# Nanobody mutations against a DUF2288 domain-containing protein from Burkholderiales

Target sequence: MSKLQLTATDILRSRLNQETARLPFAELFRHFAAGSVVLVADGLDLVEVAVQFSQDNKTQVAQWMESGKIARASDQDAQKWVDQAQELWAVVVSPWVLVQENKASA

Starting nanobody, numbered sequentially along the chain: QVQLQESGGGLVQAGGSLRLSCAASGTDFSTYNMGWYRQAPGKERELVAGILSNGLTFYADSVKSRFTISRDNAKNTVYLQMNSLKPEDTAVYYCAAYNSADIGKDYWGQGTQVTVSS

Predicted complex (target, then binder):
Amino acid sequence: MSKLQLTATDILRSRLNQETARLPFAELFRHFAAGSVVLVADGLDLVEVAVQFSQDNKTQVAQWMESGKIARASDQDAQKWVDQAQELWAVVVSPWVLVQENKASA
Amino acid sequence: QVQLQESGGGLVQAGGSLRLSCAASGTDFSTYNMGWYRQAPGKERELVAGILSNGLTFYADSVKSRFTISRDNAKNTVYLQMNSLKPEDTAVYYCAAYNSADIGKDYWGQGTQVTVSS
């Protein structure tokens, strides 16, 4: 790696991207039932949200929560996912499981 | 500390019925979300049915219309009524409990064997 400089954030982002998986809600139920599922709006990059959670960026996370771009998954969300046999993109940033209905990849 | 004990498993012929019970102790059960899982030999543990503290229920597609989850908070017990049983339903069935106020914490029973013969 002669001239290329990778930041710790670049390495973290790559790891979280590799750990992101598409799962049926049935496999996420226990995490939802334990209150650990966070729904990420379609307009955000799920992996970037995971990076900010992993880095404990409380200011950015609070801004997303206030604007409604992320939220703890509700019982109504869970009912919709069951009814639609929904698969979700998911990545773990312990104790949280961040999920997104439609991954916003660029 | 929540403790869970499953019962009601056994051997049954295809087309038959069983009712599983999961008795919870050590806490107020009414605030917990509950689930039934199963694990067949050589397979991963999978969700069968879930019931939230508010009574909202969820079912795996493979058991929809055949299985019914319910809860009796006065008895600290959750039930799984299993009708029209198939050999594919053969597994160890586990009860699980979750409280959203204790994020990431789950509790599991020891499991009860269900065997469906053709």
């Amino acid at each position: 790696m002669s001239k290329l400089q990778l930041t710790a954030t670049d390495i973290l982002r790559s790891r979280l991207n590799q750990e992101t998986a598409r799962l049926p809600f049935a496999e996420l139920f226990r995490h939802f039932a334990a209150g650990s599922v966070v729904l990420v709006a379609d307009g955000l990059d799920l992996v970037e949200v995971a990076v900010q959670f992993s880095q404990d960026n409380k200011t950015q996370v609070a801004q997303w929560m206030e604007s409604g771009k992320i939220a703890r998954a509700s019982d109504q969300d869970a009912q919709k996912w069951v009814d639609q046999a929904q698969e979700l993109w998911a990545v773990v940033v312990s104790p949280w499981v961040l999920v997104q209905e439609n991954k916003a990849s660029a | 500390q929540v403790q869970l004990q499953e019962s009601g498993g056994g051997l049954v012929q295809a087309g038959g019925s069983l009712r599983l019970s999961c008795a919870a102790s050590g806490t107020d059960f009414s605030t917990y979300n509950m689930g039934w899982y199963r694990q067949a030999p050589g397979k991963e543990r999978e969700l069968v049915a879930g019931i939230l503290s508010n009574g909202l229920t969820f079912y795996a597609d493979s058991v929809k219309s055949r299985f019914t989850i319910s809860r009796d908070n006065a008895k600290n017990t959750v039930y799984l009524q299993m009708n029209s049983l198939k050999p594919e339903d053969t597994a160890v069935y586990y009860c699980a409990a979750y409280n959203s106020a204790d994020i990431g914490k789950d509790y599991w029973g020891q499991g009860t064997q269900v065997t469906v013969s053709s």

All structures and outcomes here are computed: each verdict comes from a model's assessment of the predicted interface, not from an assay.

## CDR2 and the loops beside it

Round 1 tries G50L+T57R, which is predicted to impair binding severely. In the starting design, these CDR2 residues only graze target F29 and Q79, respectively. The variant has no reliable placement on the target. Glycine may leave room that leucine fills too tightly, but the arginine could equally be responsible.

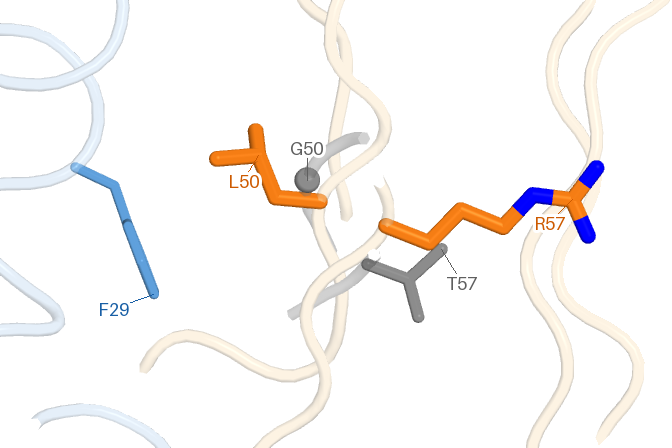
G50L+T57R near target F29, with old side chains in gray, new ones in orange and target residues in blue. Here and below, any dashes link polar atoms that lie close in one sampled model; some don't hold up in repeat predictions, and the text doesn't count them.

In round 2, I51S+L52R+F58L brings a large predicted loss of binding. Binder I51 just brushes target F29, but L52 lies against target F29, F32 and D75, and binder F58 against target F25, F29, A78 and V82. No dependable pose remains, plausibly because this largely hydrophobic patch receives a charge and loses a ring at once.

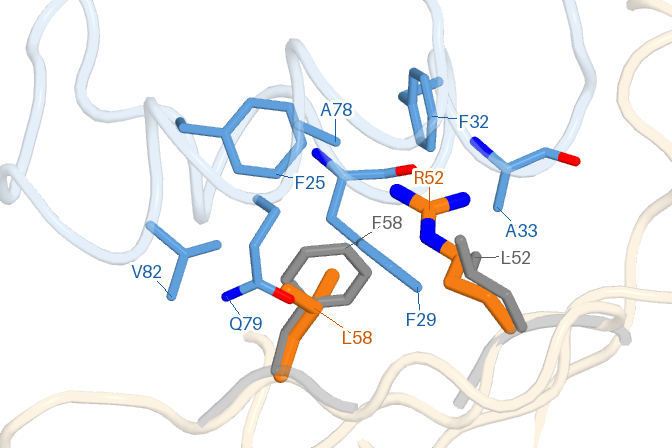
F58L and L52R overlaid on the earlier pose, with target F25, F29, F32 and V82.

Round 3, Y98R+S100T in CDR3, is predicted to impair binding sharply. Binder Y98 rests on target R30, A33 and A34, while S100 makes only glancing contacts. The model cannot settle on a complex. Placing one arginine beside another could cause repulsion, though that mutation is not tested alone.

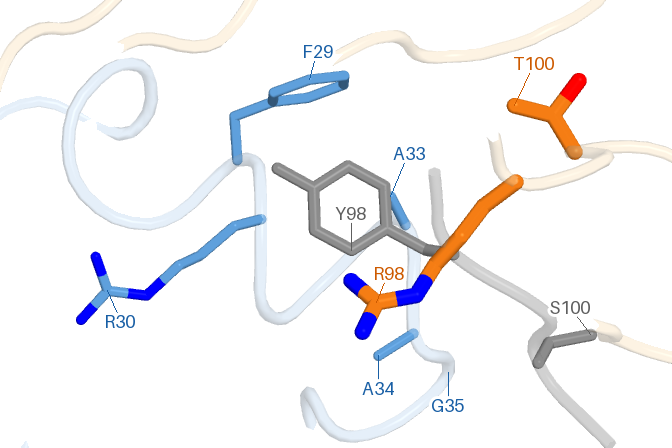
Y98R+S100T beside target R30, A33 and A34.

With M34W+G50K in round 4, predicted binding is far weaker. Binder M34, in CDR1, and G50 both skim target F29, and the variant's placement is uncertain. Position 34 usually points into a nanobody's core, so tryptophan may disturb the fold, while lysine may crowd position 50.

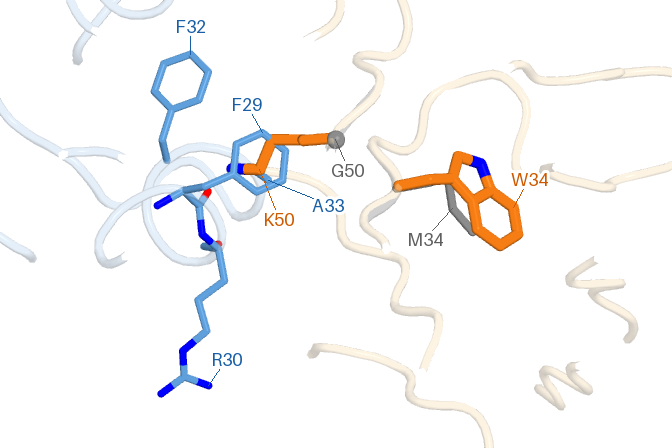
G50K and M34W overlaid on the earlier pose, near target F29, F32 and A33.

## The CDR2 tip and the surrounding contacts

Round 5 makes the single mutation L56S, and it is predicted to impair binding. The leucine lies along target D75 and Q79, whereas serine keeps no consistent contact. Even polar helix residues have carbon atoms to pack against, and serine is probably too short to reach them.

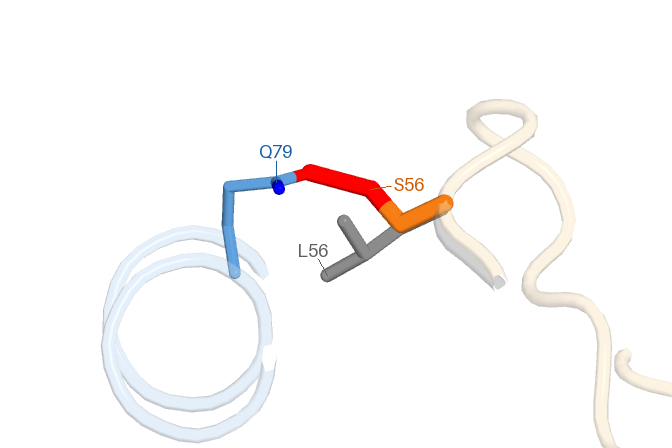
L56S near target Q79, with the old binder overlaid on the new pose.

For T57I+D102N in round 6, the model predicts a major impairment. Binder T57 and D102 hardly reach target Q79 and A34, respectively, yet the variant has no trustworthy pose. Such light contacts do not explain the result.

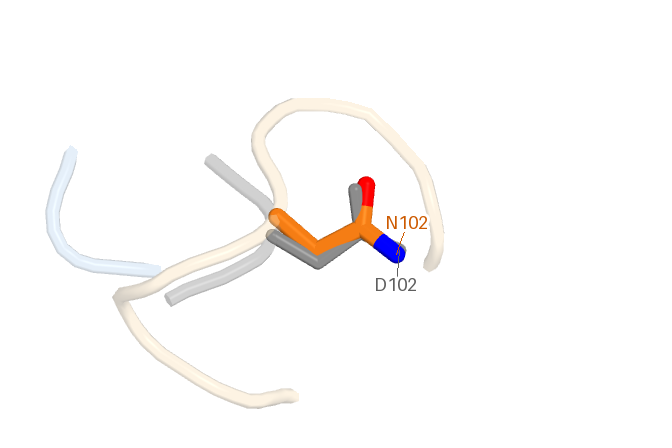
D102N overlaid on the earlier pose, with no target residue close enough to draw.

Round 7 pairs L52R+S100V and is expected to impair binding heavily. Leucine's contacts with target F29, F32 and D75 give way to an unresolved complex. Both variants containing L52R fare badly, which suggests that the aromatic surroundings matter more than a possible salt bridge to target D75. Each carries other mutations, however.

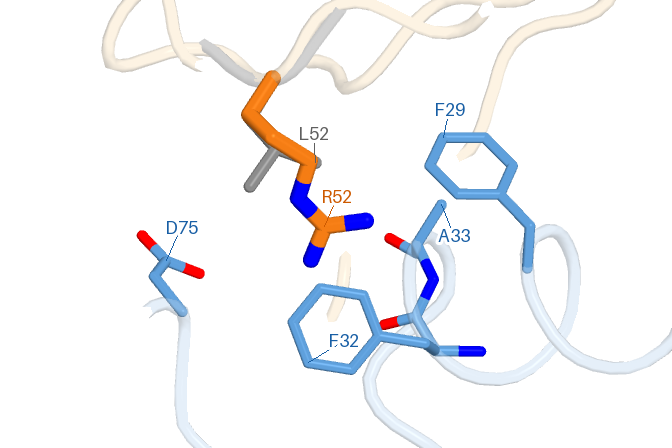
L52R overlaid on the earlier pose, among target F29, F32, A33 and D75.

Round 8 combines N33I+S100D+I103F, and predicted binding drops steeply. Binder N33 hydrogen-bonds to the backbone of target A33, S100 sits lightly near target A34, and I103 nestles against target S36, P95 and W96. No convincing pose emerges. Isoleucine cannot make asparagine's side-chain hydrogen bond, but the new charge or the larger ring could also contribute.

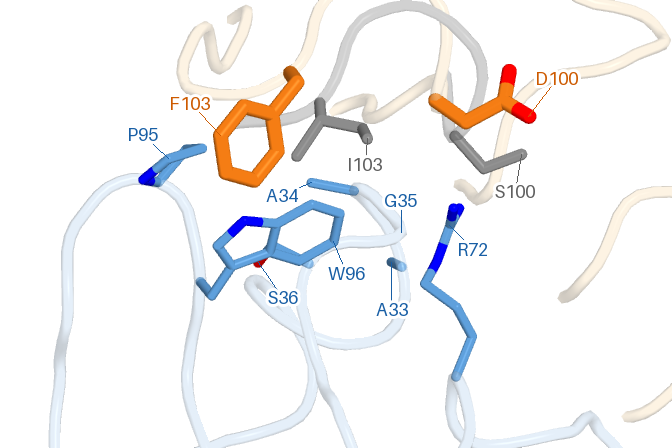
I103F and S100D overlaid on the earlier pose, near target A34, S36, P95 and W96.

## Position 98 and the target helices

Round 9 tries Y98F, which is predicted to improve binding and becomes the current lead. Phenylalanine covers the same target residues as tyrosine: R30, A33 and A34. Only the hydroxyl is gone, so the likely benefit is keeping the ring without burying an unpartnered polar group.

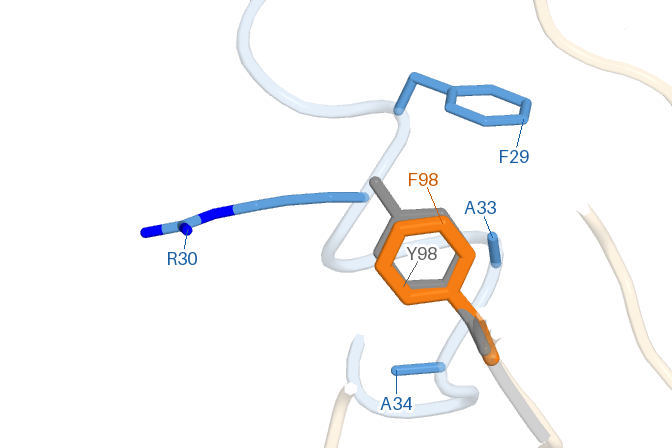
Y98F against target R30, A33 and A34.

In round 10, F98I is predicted to impair binding relative to that lead. Isoleucine still meets the same target residues, and binder S100 gains contact with target A34, but binder I103 comes away from target S36, P95 and W96. A flat ring at 98 seems to seat the rest of CDR3 better than a branched chain does.

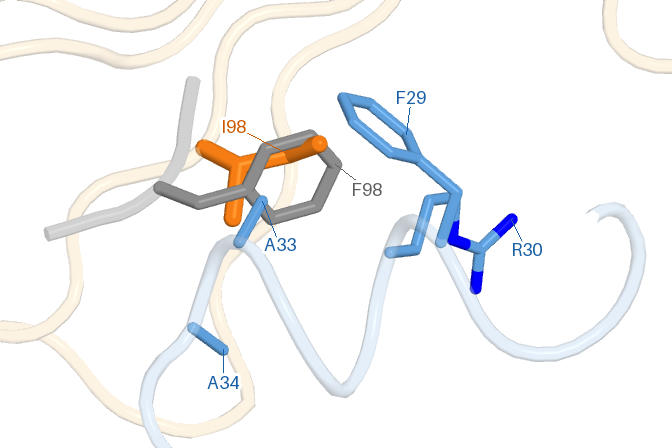
F98I against target R30, A33 and A34.

Round 11 brings N54S+L56M, a predicted improvement that is carried forward with F98. Serine keeps asparagine's hydrogen bond to target D75. Binder L56 only brushes target D75 and Q79 in the current lead, while methionine settles against both. Its longer, flexible chain may reach the helix more easily, consistent with L56S, although S54 could share the credit.

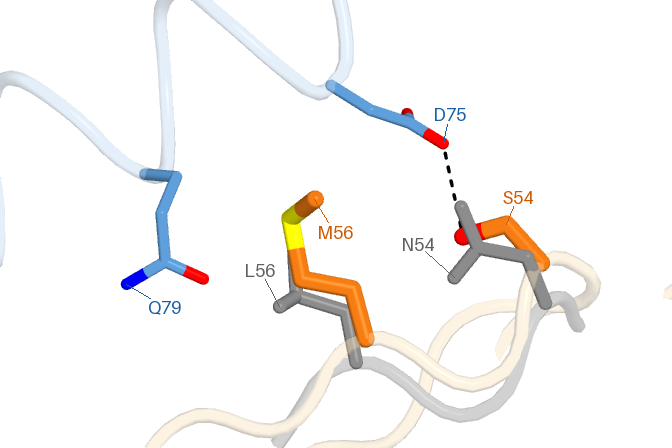
L56M and N54S beside target D75 and Q79.

## CDR3 and the edges of the interface

In round 12, N33L+N99F+G104W is predicted to impair binding greatly. The nanobody adopts a different pose. Binder position 33 trades its hydrogen bond to target A33 for packing on target F32, and position 99, previously peripheral, bonds through its backbone to target R72. The backbone hydrogen bond from binder G104 to target A34 disappears, and tryptophan lies against target K58, V61 and M65. These new contacts apparently cannot replace the original fit.

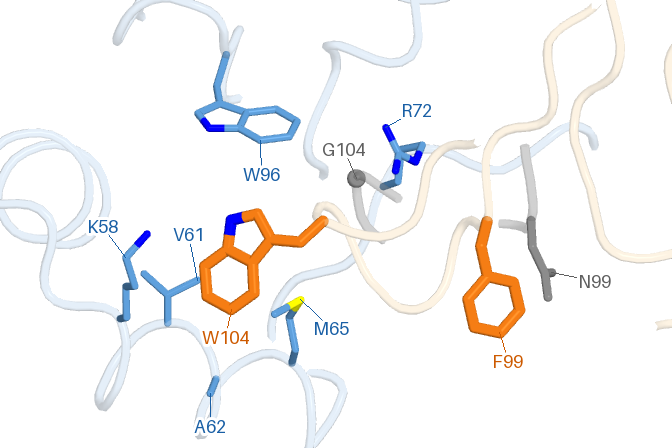
G104W and N99F near target K58, V61, M65 and R72, with the old binder overlaid on the new pose.

Round 13, F98P+D102S+I103V, yields much poorer predicted binding and no reliable complex. In the current lead, binder F98 covers target R30, A33 and A34, D102 is marginal, and I103 meets target S36, R72, P95 and W96. Proline removes the ring and constrains the backbone at the base of CDR3, making it a plausible but unproven cause.

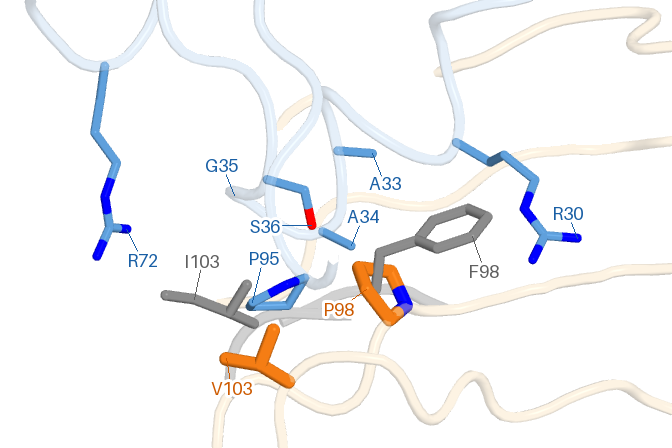
F98P and I103V overlaid on the earlier pose, near target R30, A33, S36 and P95.

F58L+D102L+K105N, in round 14, is predicted to impair binding. Leucine at binder position 58 retains target F25, F29 and V82 but loses A78. Binder positions 102 and 105 give up their faint contact with target A34, and the salt bridge from binder D106 to target R30 breaks. Either the reduced packing or the lost ion pair could matter.

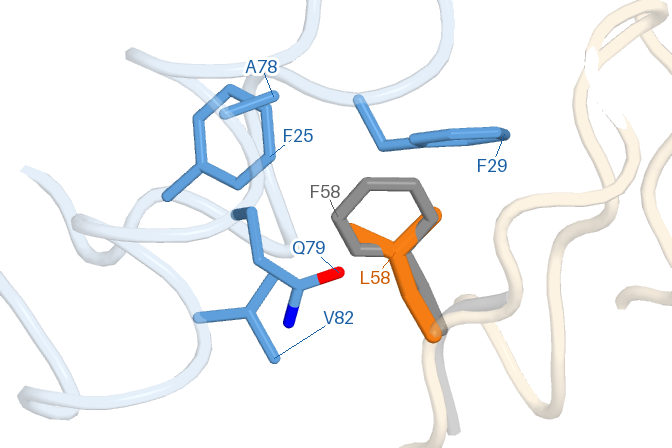
F58L among target F25, F29, A78 and V82.

Round 15 tests T31I+F58H+I103V, and predicted binding weakens. Binder position 31 stays clear of the target. Histidine keeps target F25 and V82 but loses F29 and A78, while valine keeps target S36 and W96, adds G35 and loses R72 and P95. Binder L52 and M56 both leave target D75. Thinner packing seems to outweigh new contacts from binder M56 to target A78 and from the binder G104 backbone to target S36.

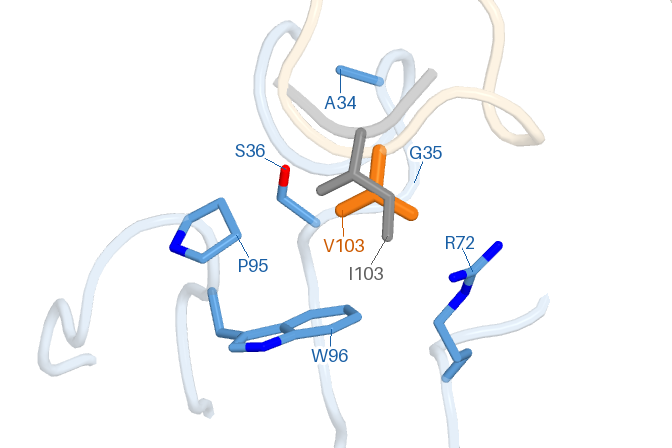
I103V near target G35, S36, P95 and W96.

Round 16, I51V+K105L, leaves predicted binding essentially unchanged, so the current lead stays. Before and after, these binder positions only skim target F29 and A34, respectively, suggesting that neither side chain contributes much.

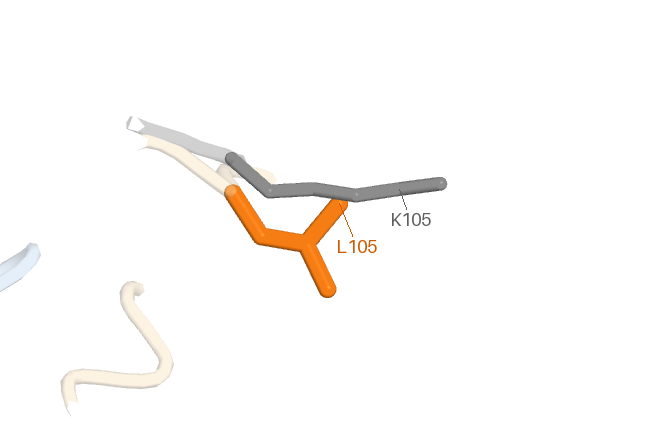
K105L, with no target residue close enough to draw.

K105R alone, in round 17, also makes no clear predicted difference and is not kept. Arginine preserves the charge and the faint contact with target A34, as might be expected at a peripheral position.

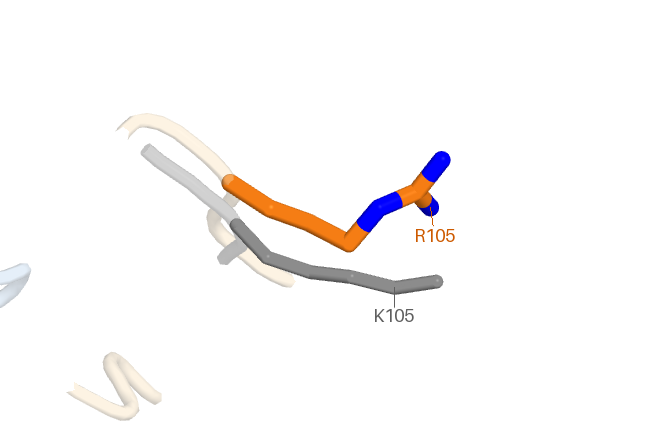
K105R, with no target residue within drawing range.

Round 18 introduces D102E+I103P+D106E, which is predicted to improve binding and becomes the current lead. Binder E102 remains marginal, and E106 preserves the salt bridge to target R30. Proline keeps target P95 and W96 while releasing S36 and R72, which now accept or donate hydrogen bonds to the backbones of binder G104 and S100, respectively. Proline may hold the loop in a shape that suits those bonds, but the glutamates' contributions cannot be separated from its own.

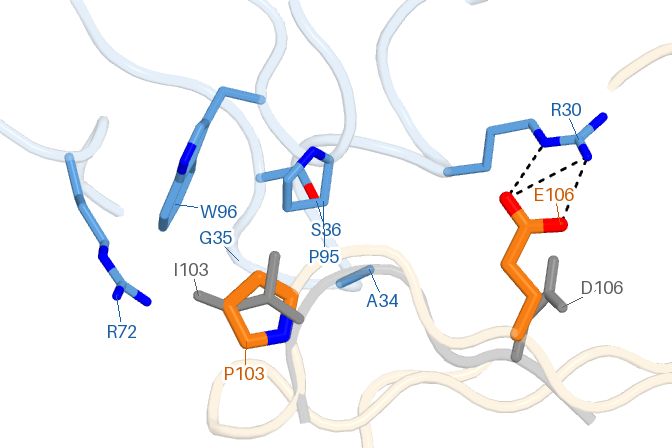
I103P and D106E with target R30, S36, R72, P95 and W96.

## What this target wants

The best design carries N54S+L56M+Y98F+D102E+I103P+D106E. It has a confidently modelled interface and is predicted to bind far better than the start.

Final sequence: QVQLQESGGGLVQAGGSLRLSCAASGTDFSTYNMGWYRQAPGKERELVAGILSSGMTFYADSVKSRFTISRDNAKNTVYLQMNSLKPEDTAVYYCAAFNSAEPGKEYWGQGTQVTVSS

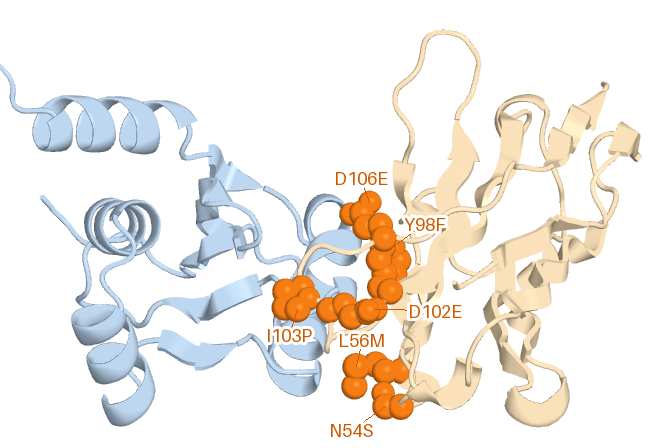
The whole final complex, with the target pale blue, the binder pale orange and the mutated side chains as orange spheres.

The predictions favor hydrophobic cover for the target helix bearing F25, F29 and F32, supplied by binder L47, L52 and F58. They favor phenylalanine at binder position 98 over both tyrosine and isoleucine, lying across target R30, A33 and A34. Along target D75 and Q79, the preferred pair is a small hydrogen-bonding residue at 54 and a long nonpolar one at 56.

Polar anchors surround that packing. Binder N33 and framework Y37 bond to the target backbone at A33 and R30, and an acid at 106 pairs with target R30. In the favored CDR3, P103 rests on target P95 and W96, while the backbones of S100 and G104 engage target R72 and S36.

The clearest things to avoid are a short polar residue at binder position 56 and loss of the ring at 98. On weaker evidence from combined mutations, the predictions also disfavor arginine at 52 or 98, bulk at 50 or 104, and replacing N33 or F58. Position 105 appears tolerant but offers no predicted gain.